Student: A phenylalanine sits among aliphatic and charged side chains on one helix of the target, the FCH domain-containing protein of Soboliphyme baturini.

The target sequence is MSSFLAEEHYLRWSYTSILVSDIRQQFGDQLKCLEGRNEASCSVLLELQDFFRRRAEIETEYAKNLEKLNRLFLVRHKMEKVKYVSTRESWPLFSTYNLWKILLNETKTESKNRFVCADLYANHLAPKLSNQVEEMQRITKRVGFCFQ

The starting minibinder, 73 residues long, is MSKEIEEFAKSLGPISKRAFELFKTLVRIANGEGSPEDEEEFYRELRKLSDTEKLVFMGLAMIYAKEEKEAAQ

Structure prediction before any mutation:
């Protein structure tokens, strides 16, 4: 009974060894370079991650400045209306006032859109790249041990 | 599957999934559970692996081959 089990293991090892050897031949010299190419790919992904983080910072700053601009003019308008009835009460009669209101609303919408973009860059895209780099580094570390 | 292969697989993530599935196919073929058609598809899929996927696959295959050698002794 045990001699049959030992013989079966030997035959399976022999076949497995042939399969693995055949696969190494099909990969050829690529195996010598794969670790280096993996490292280069990680460096590109790290650059892209840094780009997304910096892009998120810029989008956030832009959004904050648009928000400040809107608040300045909305607060000023509210304050001036309380002080003086006649000056700004007639403003709705002018098409330029309607344009101004449209621009304030569009600026508010743009600020919100920039915050959404910043969130996408910082909390969705950059973390996905970080996770991919970490996995690739783990693979290189573990597989490098196997090839030494 | 051995503990070493399971621990290696646990350290892997989404980008290694295709290579790990193909490694399981290698094990089935090595155990005589594949048709000639399955072997042809296996080699076809093997050639499609990315560089990172090839590293994962070969690491797993070499661990498996070493374990089969030890079991045969």
């Amino acid at each position: 009974m045990s001699s049959f089990l030992a013989e079966e293991h030997y035959l399976r090892w022999s076949y497995t060894s042939i399969l693995v050897s055949d696969i190494r031949q099909q990969f050829g010299d690529q195996l010598k370079c794969l670790e280096g190419r993996n490292e280069a790919s990680c460096s590109v992904l790290l650059e892209l991650q840094d780009f997304f983080r910096r892009r998120a910072e810029i989008e956030t700053e832009y959004a904050k400045n648009l928000e400040k601009l809107n608040r300045l003019f909305l607060v000023r308008h509210k304050m001036e209306k309380v002080k003086y009835v006649s000056t700004r009460e007639s403003w709705p009669l002018f098409s330029t006032y309607n344009l101004w209101k449209i621009l304030l609303n569009e600026t508010k919408t743009e600020s919100k859109n920039r915050f959404v973009c910043a969130d996408l860059y910082a909390n969705h895209l950059a973390p996905k790249l970080s996770n991919q780099v970490e996995e690739m580094q783990r693979i290189t570390k573990r597989v490098g041990f196997c090839f030494q | 599957m051995s503990k070493e292969i399971e621990e290696f697989a646990k350290s892997l993530g989404p980008i290694s999934k295709r290579a790990f599935e193909l490694f399981k196919t290698l094990v089935r073929i090595a155990n005589g559970e594949g048709s000639p058609e399955d072997e042809e598809e296996f080699y076809r899929e093997l050639r499609k692996l990315s560089d990172t996927e090839k590293l994962v696959f070969m690491g797993l295959a070499m661990i498996y081959a070493k374990e089969e050698k030890e079991a045969a002794q």

How does the binder meet that ring?

Tutor: It is the target's F27, covered by binder L46 from helix 3 and K54, F57 and M58 from helix 4. Every structure and binding effect here is a computational prediction rather than a measurement.

Student: Binder M58 rests against target R24, F27, L31 and F147. What is the expected outcome of M58L?

Tutor: Probably diminished binding, with no reliable pose to explain why. The starting design remains the incumbent, our best so far.

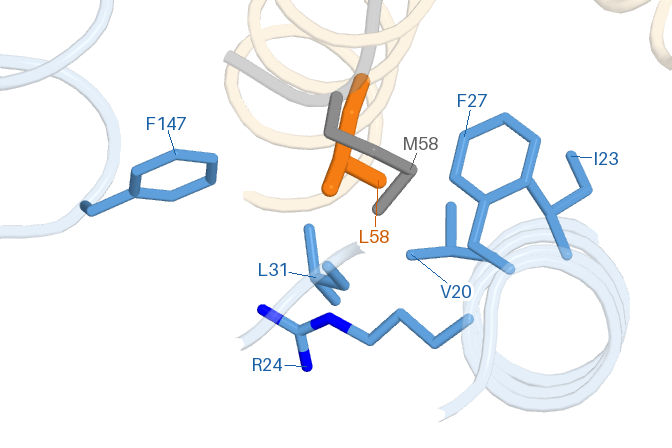
M58L near target R24, F27, L31 and F147, with the old side chain gray, the new one orange and target residues blue. Here and below, any dashes link polar atoms that lie close in one sampled model; the text goes by what most predictions agree on, which may be fewer bonds.

Student: In helix 1, S11 makes a backbone hydrogen bond to target R138, and L12 touches target I139. Does S11E/L12M enhance binding?

Tutor: Yes, predicted binding is enhanced, and both mutations carry forward. The old contacts persist, both residues reach target R142, and M12 adds a backbone hydrogen bond to R138. E11's salt bridge with R142 plausibly helps, though the two mutations' effects cannot be separated.

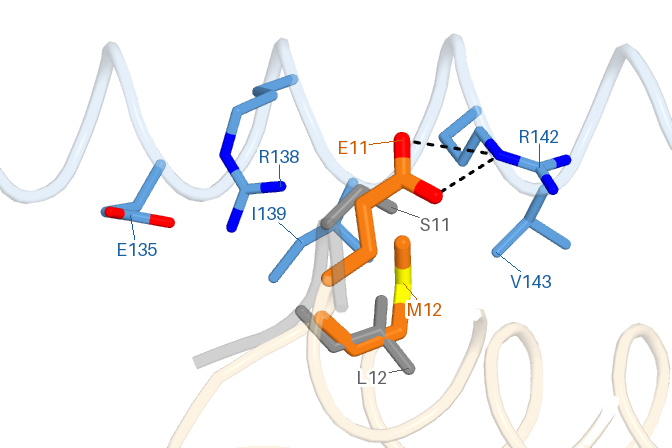
S11E/L12M beside target R138, I139 and R142.

Student: Binder F8 touches target R142 and C146, E11 pairs with R142, R47 hydrogen-bonds to target Q26, and K54 lies against target F27 and L34. Weaker or stronger with F8D/E11D/R47Y/K54M?

Tutor: Much weaker, as modelled, and without a dependable pose. Trading an aromatic ring for a charge and shortening the salt-bridging acid could both hurt, but neither is isolated.

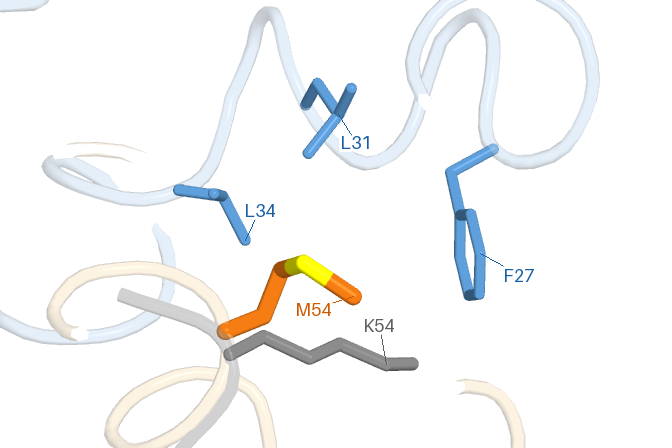
K54M with target F27, L31 and L34.

Student: In helix 3, F42 touches target I23 and R47 bonds to target Q26. In helix 4, T52 bonds to target N38 and touches I139, while G59 grazes target V143, C146 and F147. Does F42E/R47L/T52F/G59M make it bind better?

Tutor: No, it is predicted to bind far worse, and its placement is uncertain. Charge at a hydrophobic contact, or crowding from the larger helix 4 residues, might be responsible.

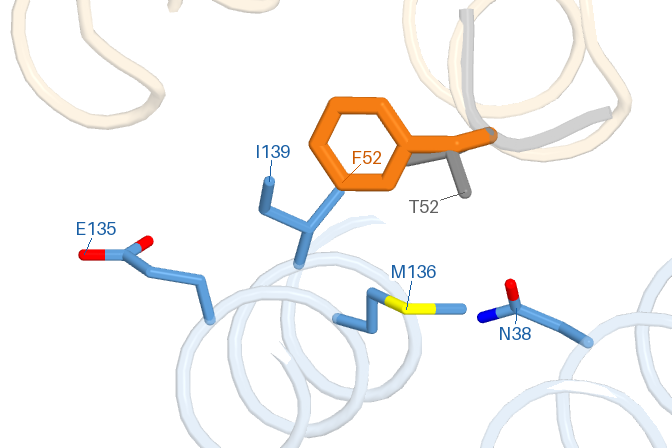
T52F laid onto the earlier design's pose, near target N38, M136 and I139.

Student: Binder F8 sits against target R142 and C146, and Y43 against target Q26. What does F8W/Y43F do to affinity?

Tutor: It leaves predicted affinity about the same, so the incumbent stays. W8 keeps the R142 contact, and F43 touches target D22 and Q26. Both positions remain aromatic, which may explain the tolerance.

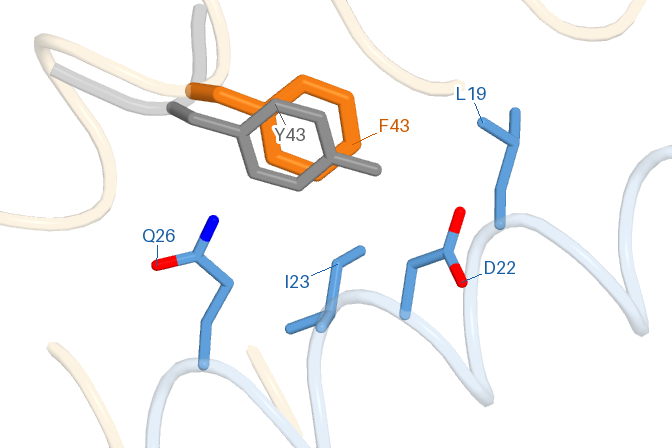
Y43F beside target D22 and Q26.

Student: With S11E/L12M in place, binder M58 touches target I23, R24, F27 and F147. What outcome is expected from M58L now?

Tutor: Probably improved binding, and it joins the incumbent. L58 nestles against target F27, L31 and F147, while binder K66 gains a hydrogen bond to the backbone of target C146. The same mutation hurts the starting design, so leucine's fit seems to depend on how the rest of the binder sits.

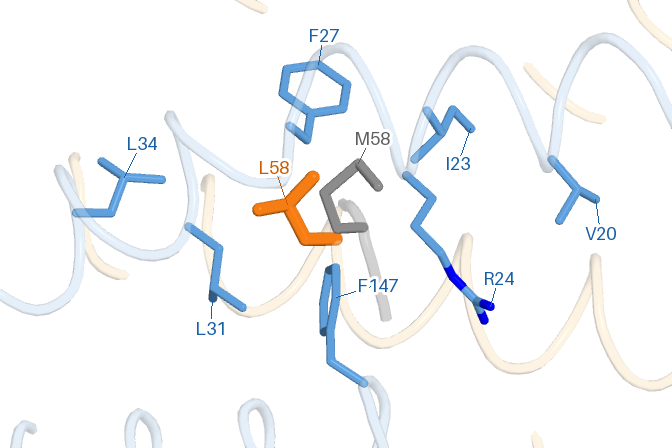
M58L among target I23, R24, F27, L31 and F147.

Student: Binder M12 contacts target R138, I139 and R142, and A65 in helix 4 touches target V20. Is binding enhanced by M12Y/A65I?

Tutor: No, computed binding is greatly diminished, and no trustworthy pose emerges. A rigid ring may not fit where methionine does, or beta-branched isoleucine may suit the helix poorly.

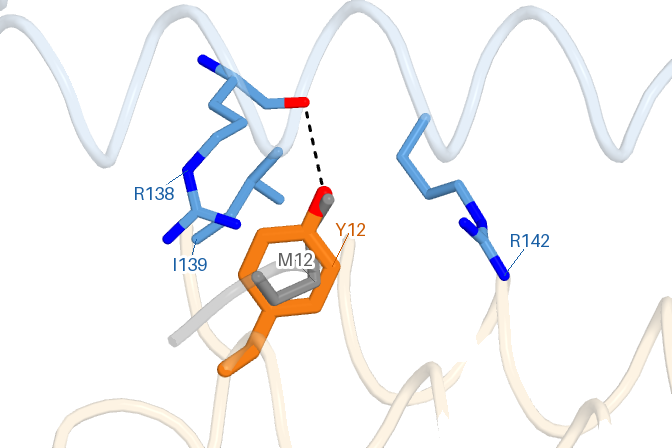
M12Y with target R138, I139 and R142.

Student: Binder E11 and D51 form salt bridges with target R142 and R37, respectively. L46 skims target F27, and L58 meets target F27, L31 and F147. Weaker or stronger with E11D/L46S/D51L/L58T?

Tutor: Far weaker in the prediction, with no clear pose to inspect. Removing D51's charge and putting a small polar residue in the hydrophobic patch are plausible costs.

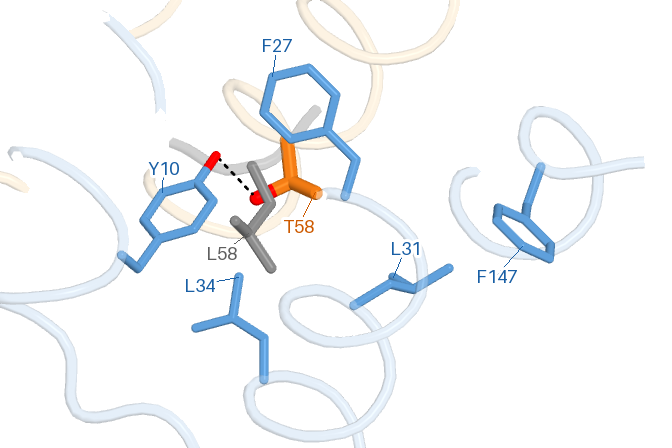
L58T near target F27, L31, L34 and F147.

Student: N31 in binder helix 2 only brushes target R12. Does N31Q make it bind better?

Tutor: No, modelled binding stays about the same, and the incumbent keeps N31. Q31 makes no consistent target contact, so the longer amide probably has little to act on.

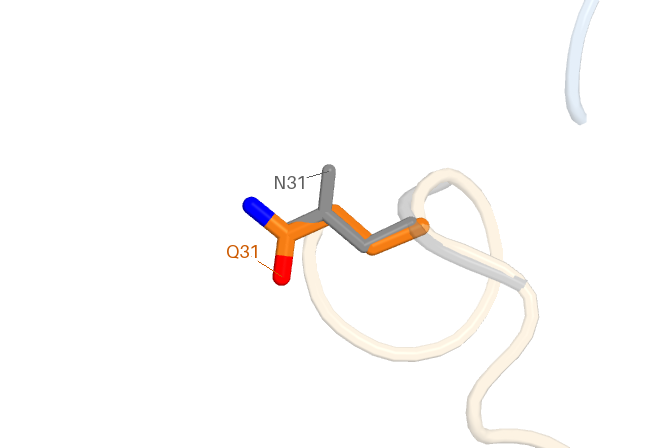
N31Q with the old binder laid onto the new pose and no target residue close enough to draw.

Student: Binder D51 pairs with target R37 and touches L34, while M62 lies against target R24, C146 and F147. What does D51Y/M62W do to affinity?

Tutor: It sharply reduces predicted affinity. The binder shifts: Y51 meets target L31, L34, E35 and N38, and W62 keeps R24 and F147. The R37 salt bridge disappears, as do contacts from binder I63 and K66 to C146. The bulky rings may be displacing helix 4.

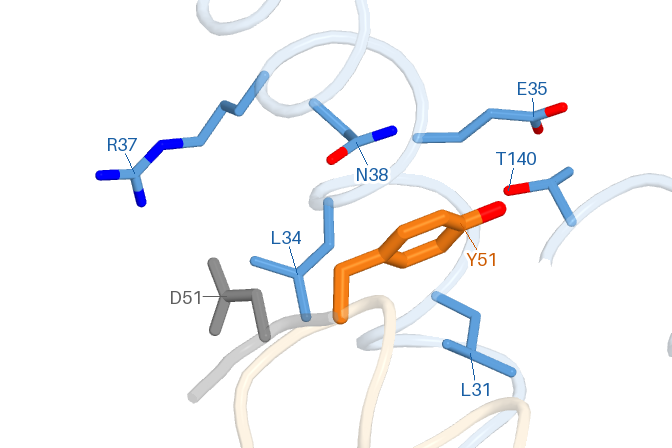
D51Y among target L31, L34, E35, R37 and N38.

Student: Binder L55 touches target L34, T140 and V143, and L58 touches target F27, L31 and F147. What should we expect from L55Y/L58I?

Tutor: Probably greatly diminished binding. Both positions keep their partners, Y55 adds target L31 and E35, and binder K66 loses its bond to target C146. Those contacts hardly explain so large a drop, though side-chain shape may matter.

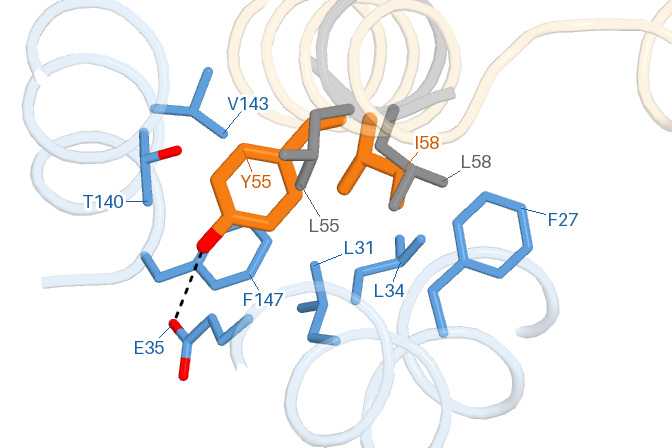
L55Y/L58I with target F27, L31, L34, V143 and F147.

Student: Along helix 4, D51 pairs with target R37, T52 touches target I139, L58 occupies the target's F27 patch, and G59 grazes target V143 and C146. Does D51Q/T52F/L58Q/G59Y enhance binding?

Tutor: No, predicted binding falls steeply, leaving no credible pose. Lost charge, a polar group among hydrophobic ones and added bulk could each contribute.

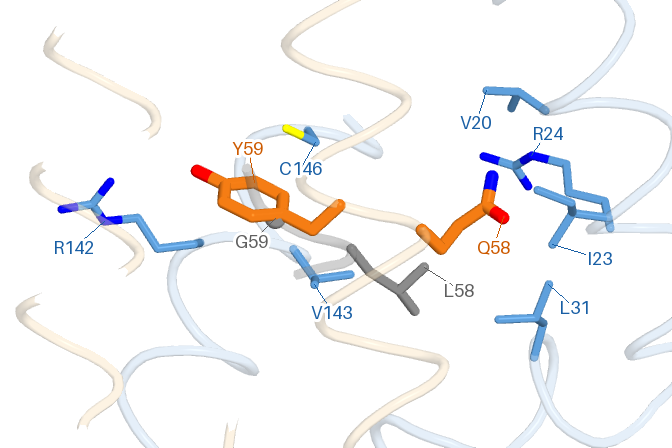
L58Q/G59Y near target I23, R24, L31, V143 and C146.

Student: Further along that helix, A61 just reaches target I23, and A65 touches target V20. Weaker or stronger with A61S/A65L?

Tutor: Stronger, by prediction, making this the incumbent. S61 settles against target F27, while L65 only brushes target I23 and R24. Closer seating around F27 may help, but neither mutation earns the credit alone.

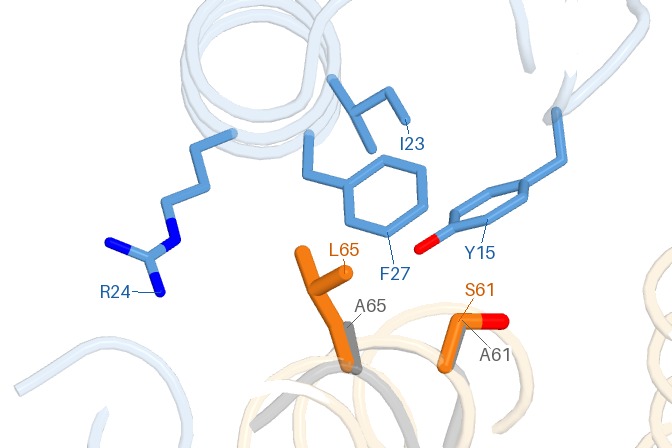
A61S/A65L near target I23, R24 and F27, with the old binder laid onto the new pose.

Student: Binder L26, A30 and L46 make only glancing contact with target W13, Y15 and L5, respectively, and binder K69 sits near the target's similarly charged R24. Does L26F/A30M/L46R/K69E improve binding?

Tutor: Yes, computed binding goes up, and all four carry forward. From helix 2, F26 covers target I23 and F27, and M30 also meets I23. R46 hydrogen-bonds to target Q30, and E69 forms a salt bridge with R24. Fuller hydrophobic cover and turning repulsion into attraction are likely contributors.

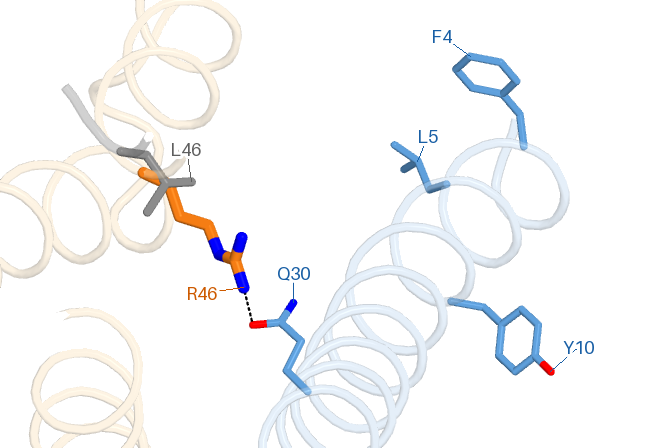
L46R with target F4, L5, Y10 and Q30.

Student: Binder L65 now touches target F27, and K66 hydrogen-bonds to the backbone of target C146 and Q148. What does L65F/K66Q do to affinity?

Tutor: Expected affinity hardly moves, so the incumbent stands. F65 spreads over target I23, R24 and F27, but Q66 loses those bonds and merely skims R24. Gain and loss may cancel.

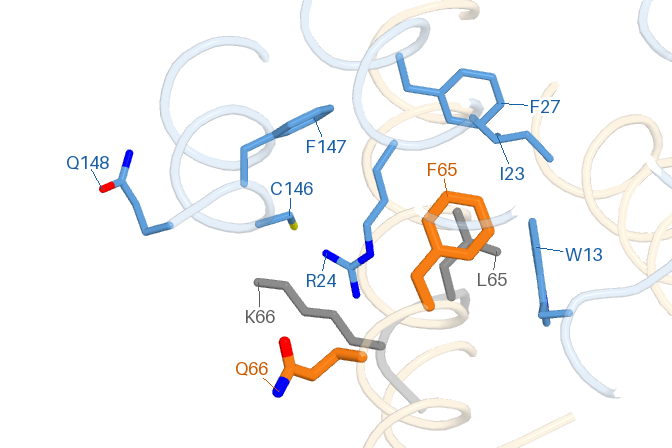
L65F/K66Q among target I23, R24, F27, C146 and Q148.

Student: In helix 2, I15 grazes target I139 and K17 has no regular partner. In helix 4, K54 touches target L34, and M62 meets target R24, F27, C146 and F147. What is the expected outcome of I15T/K17P/K54D/M62E?

Tutor: Probably unchanged binding, so none is kept. T15 touches I139, P17 remains without a partner, and D54 retains L34. E62 loses F27 but keeps C146 and F147 and forms a salt bridge with R24, perhaps an even exchange.

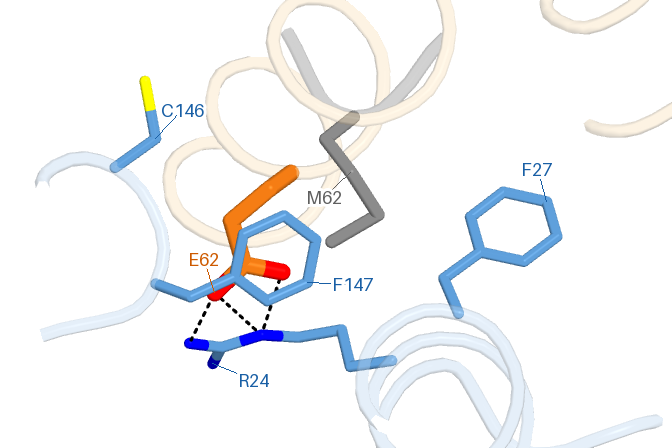
M62E beside target R24, F27, C146 and F147.

Student: Which design comes out best overall?

Tutor: The one carrying S11E/L12M/L26F/A30M/L46R/M58L/A61S/A65L/K69E. It is predicted to bind far better than the start, with a confidently modelled interface.

Its sequence is MSKEIEEFAKEMGPISKRAFELFKTFVRIMNGEGSPEDEEEFYRERRKLSDTEKLVFLGLSMIYLKEEEEAAQ

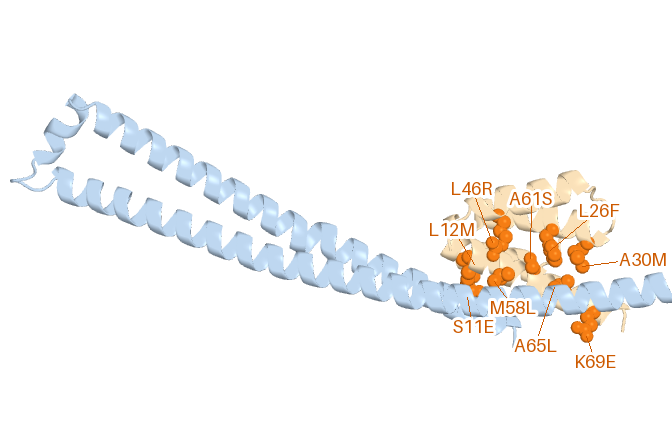
The final complex, with the target pale blue, the binder pale orange and side chains that differ from the start as orange spheres.

Student: What does this target want from a binder?

Tutor: The predictions favor a hydrophobic center: leucines at binder positions 55 and 58 against target F27, L31, L34, V143 and F147, with binder F26, M30, F57, S61, M62 and L65 covering the area around target I23 and F27. Leucine's advantage at 58 appears only once S11E/L12M is present. In helix 1, they favor an aromatic residue at 8 and methionine at 12, both against target R142.

Around that center, they favor acids at binder 11, 51 and 69, facing target R142, R37 and R24, and hydrogen-bond donors at 46 and 66 for target Q30 and the backbone near C146. They disfavor variants with large rings at binder 12, 51, 52 or 55, bulk at G59, or polar residues at 58, although each of those warnings comes from mutations made in combination.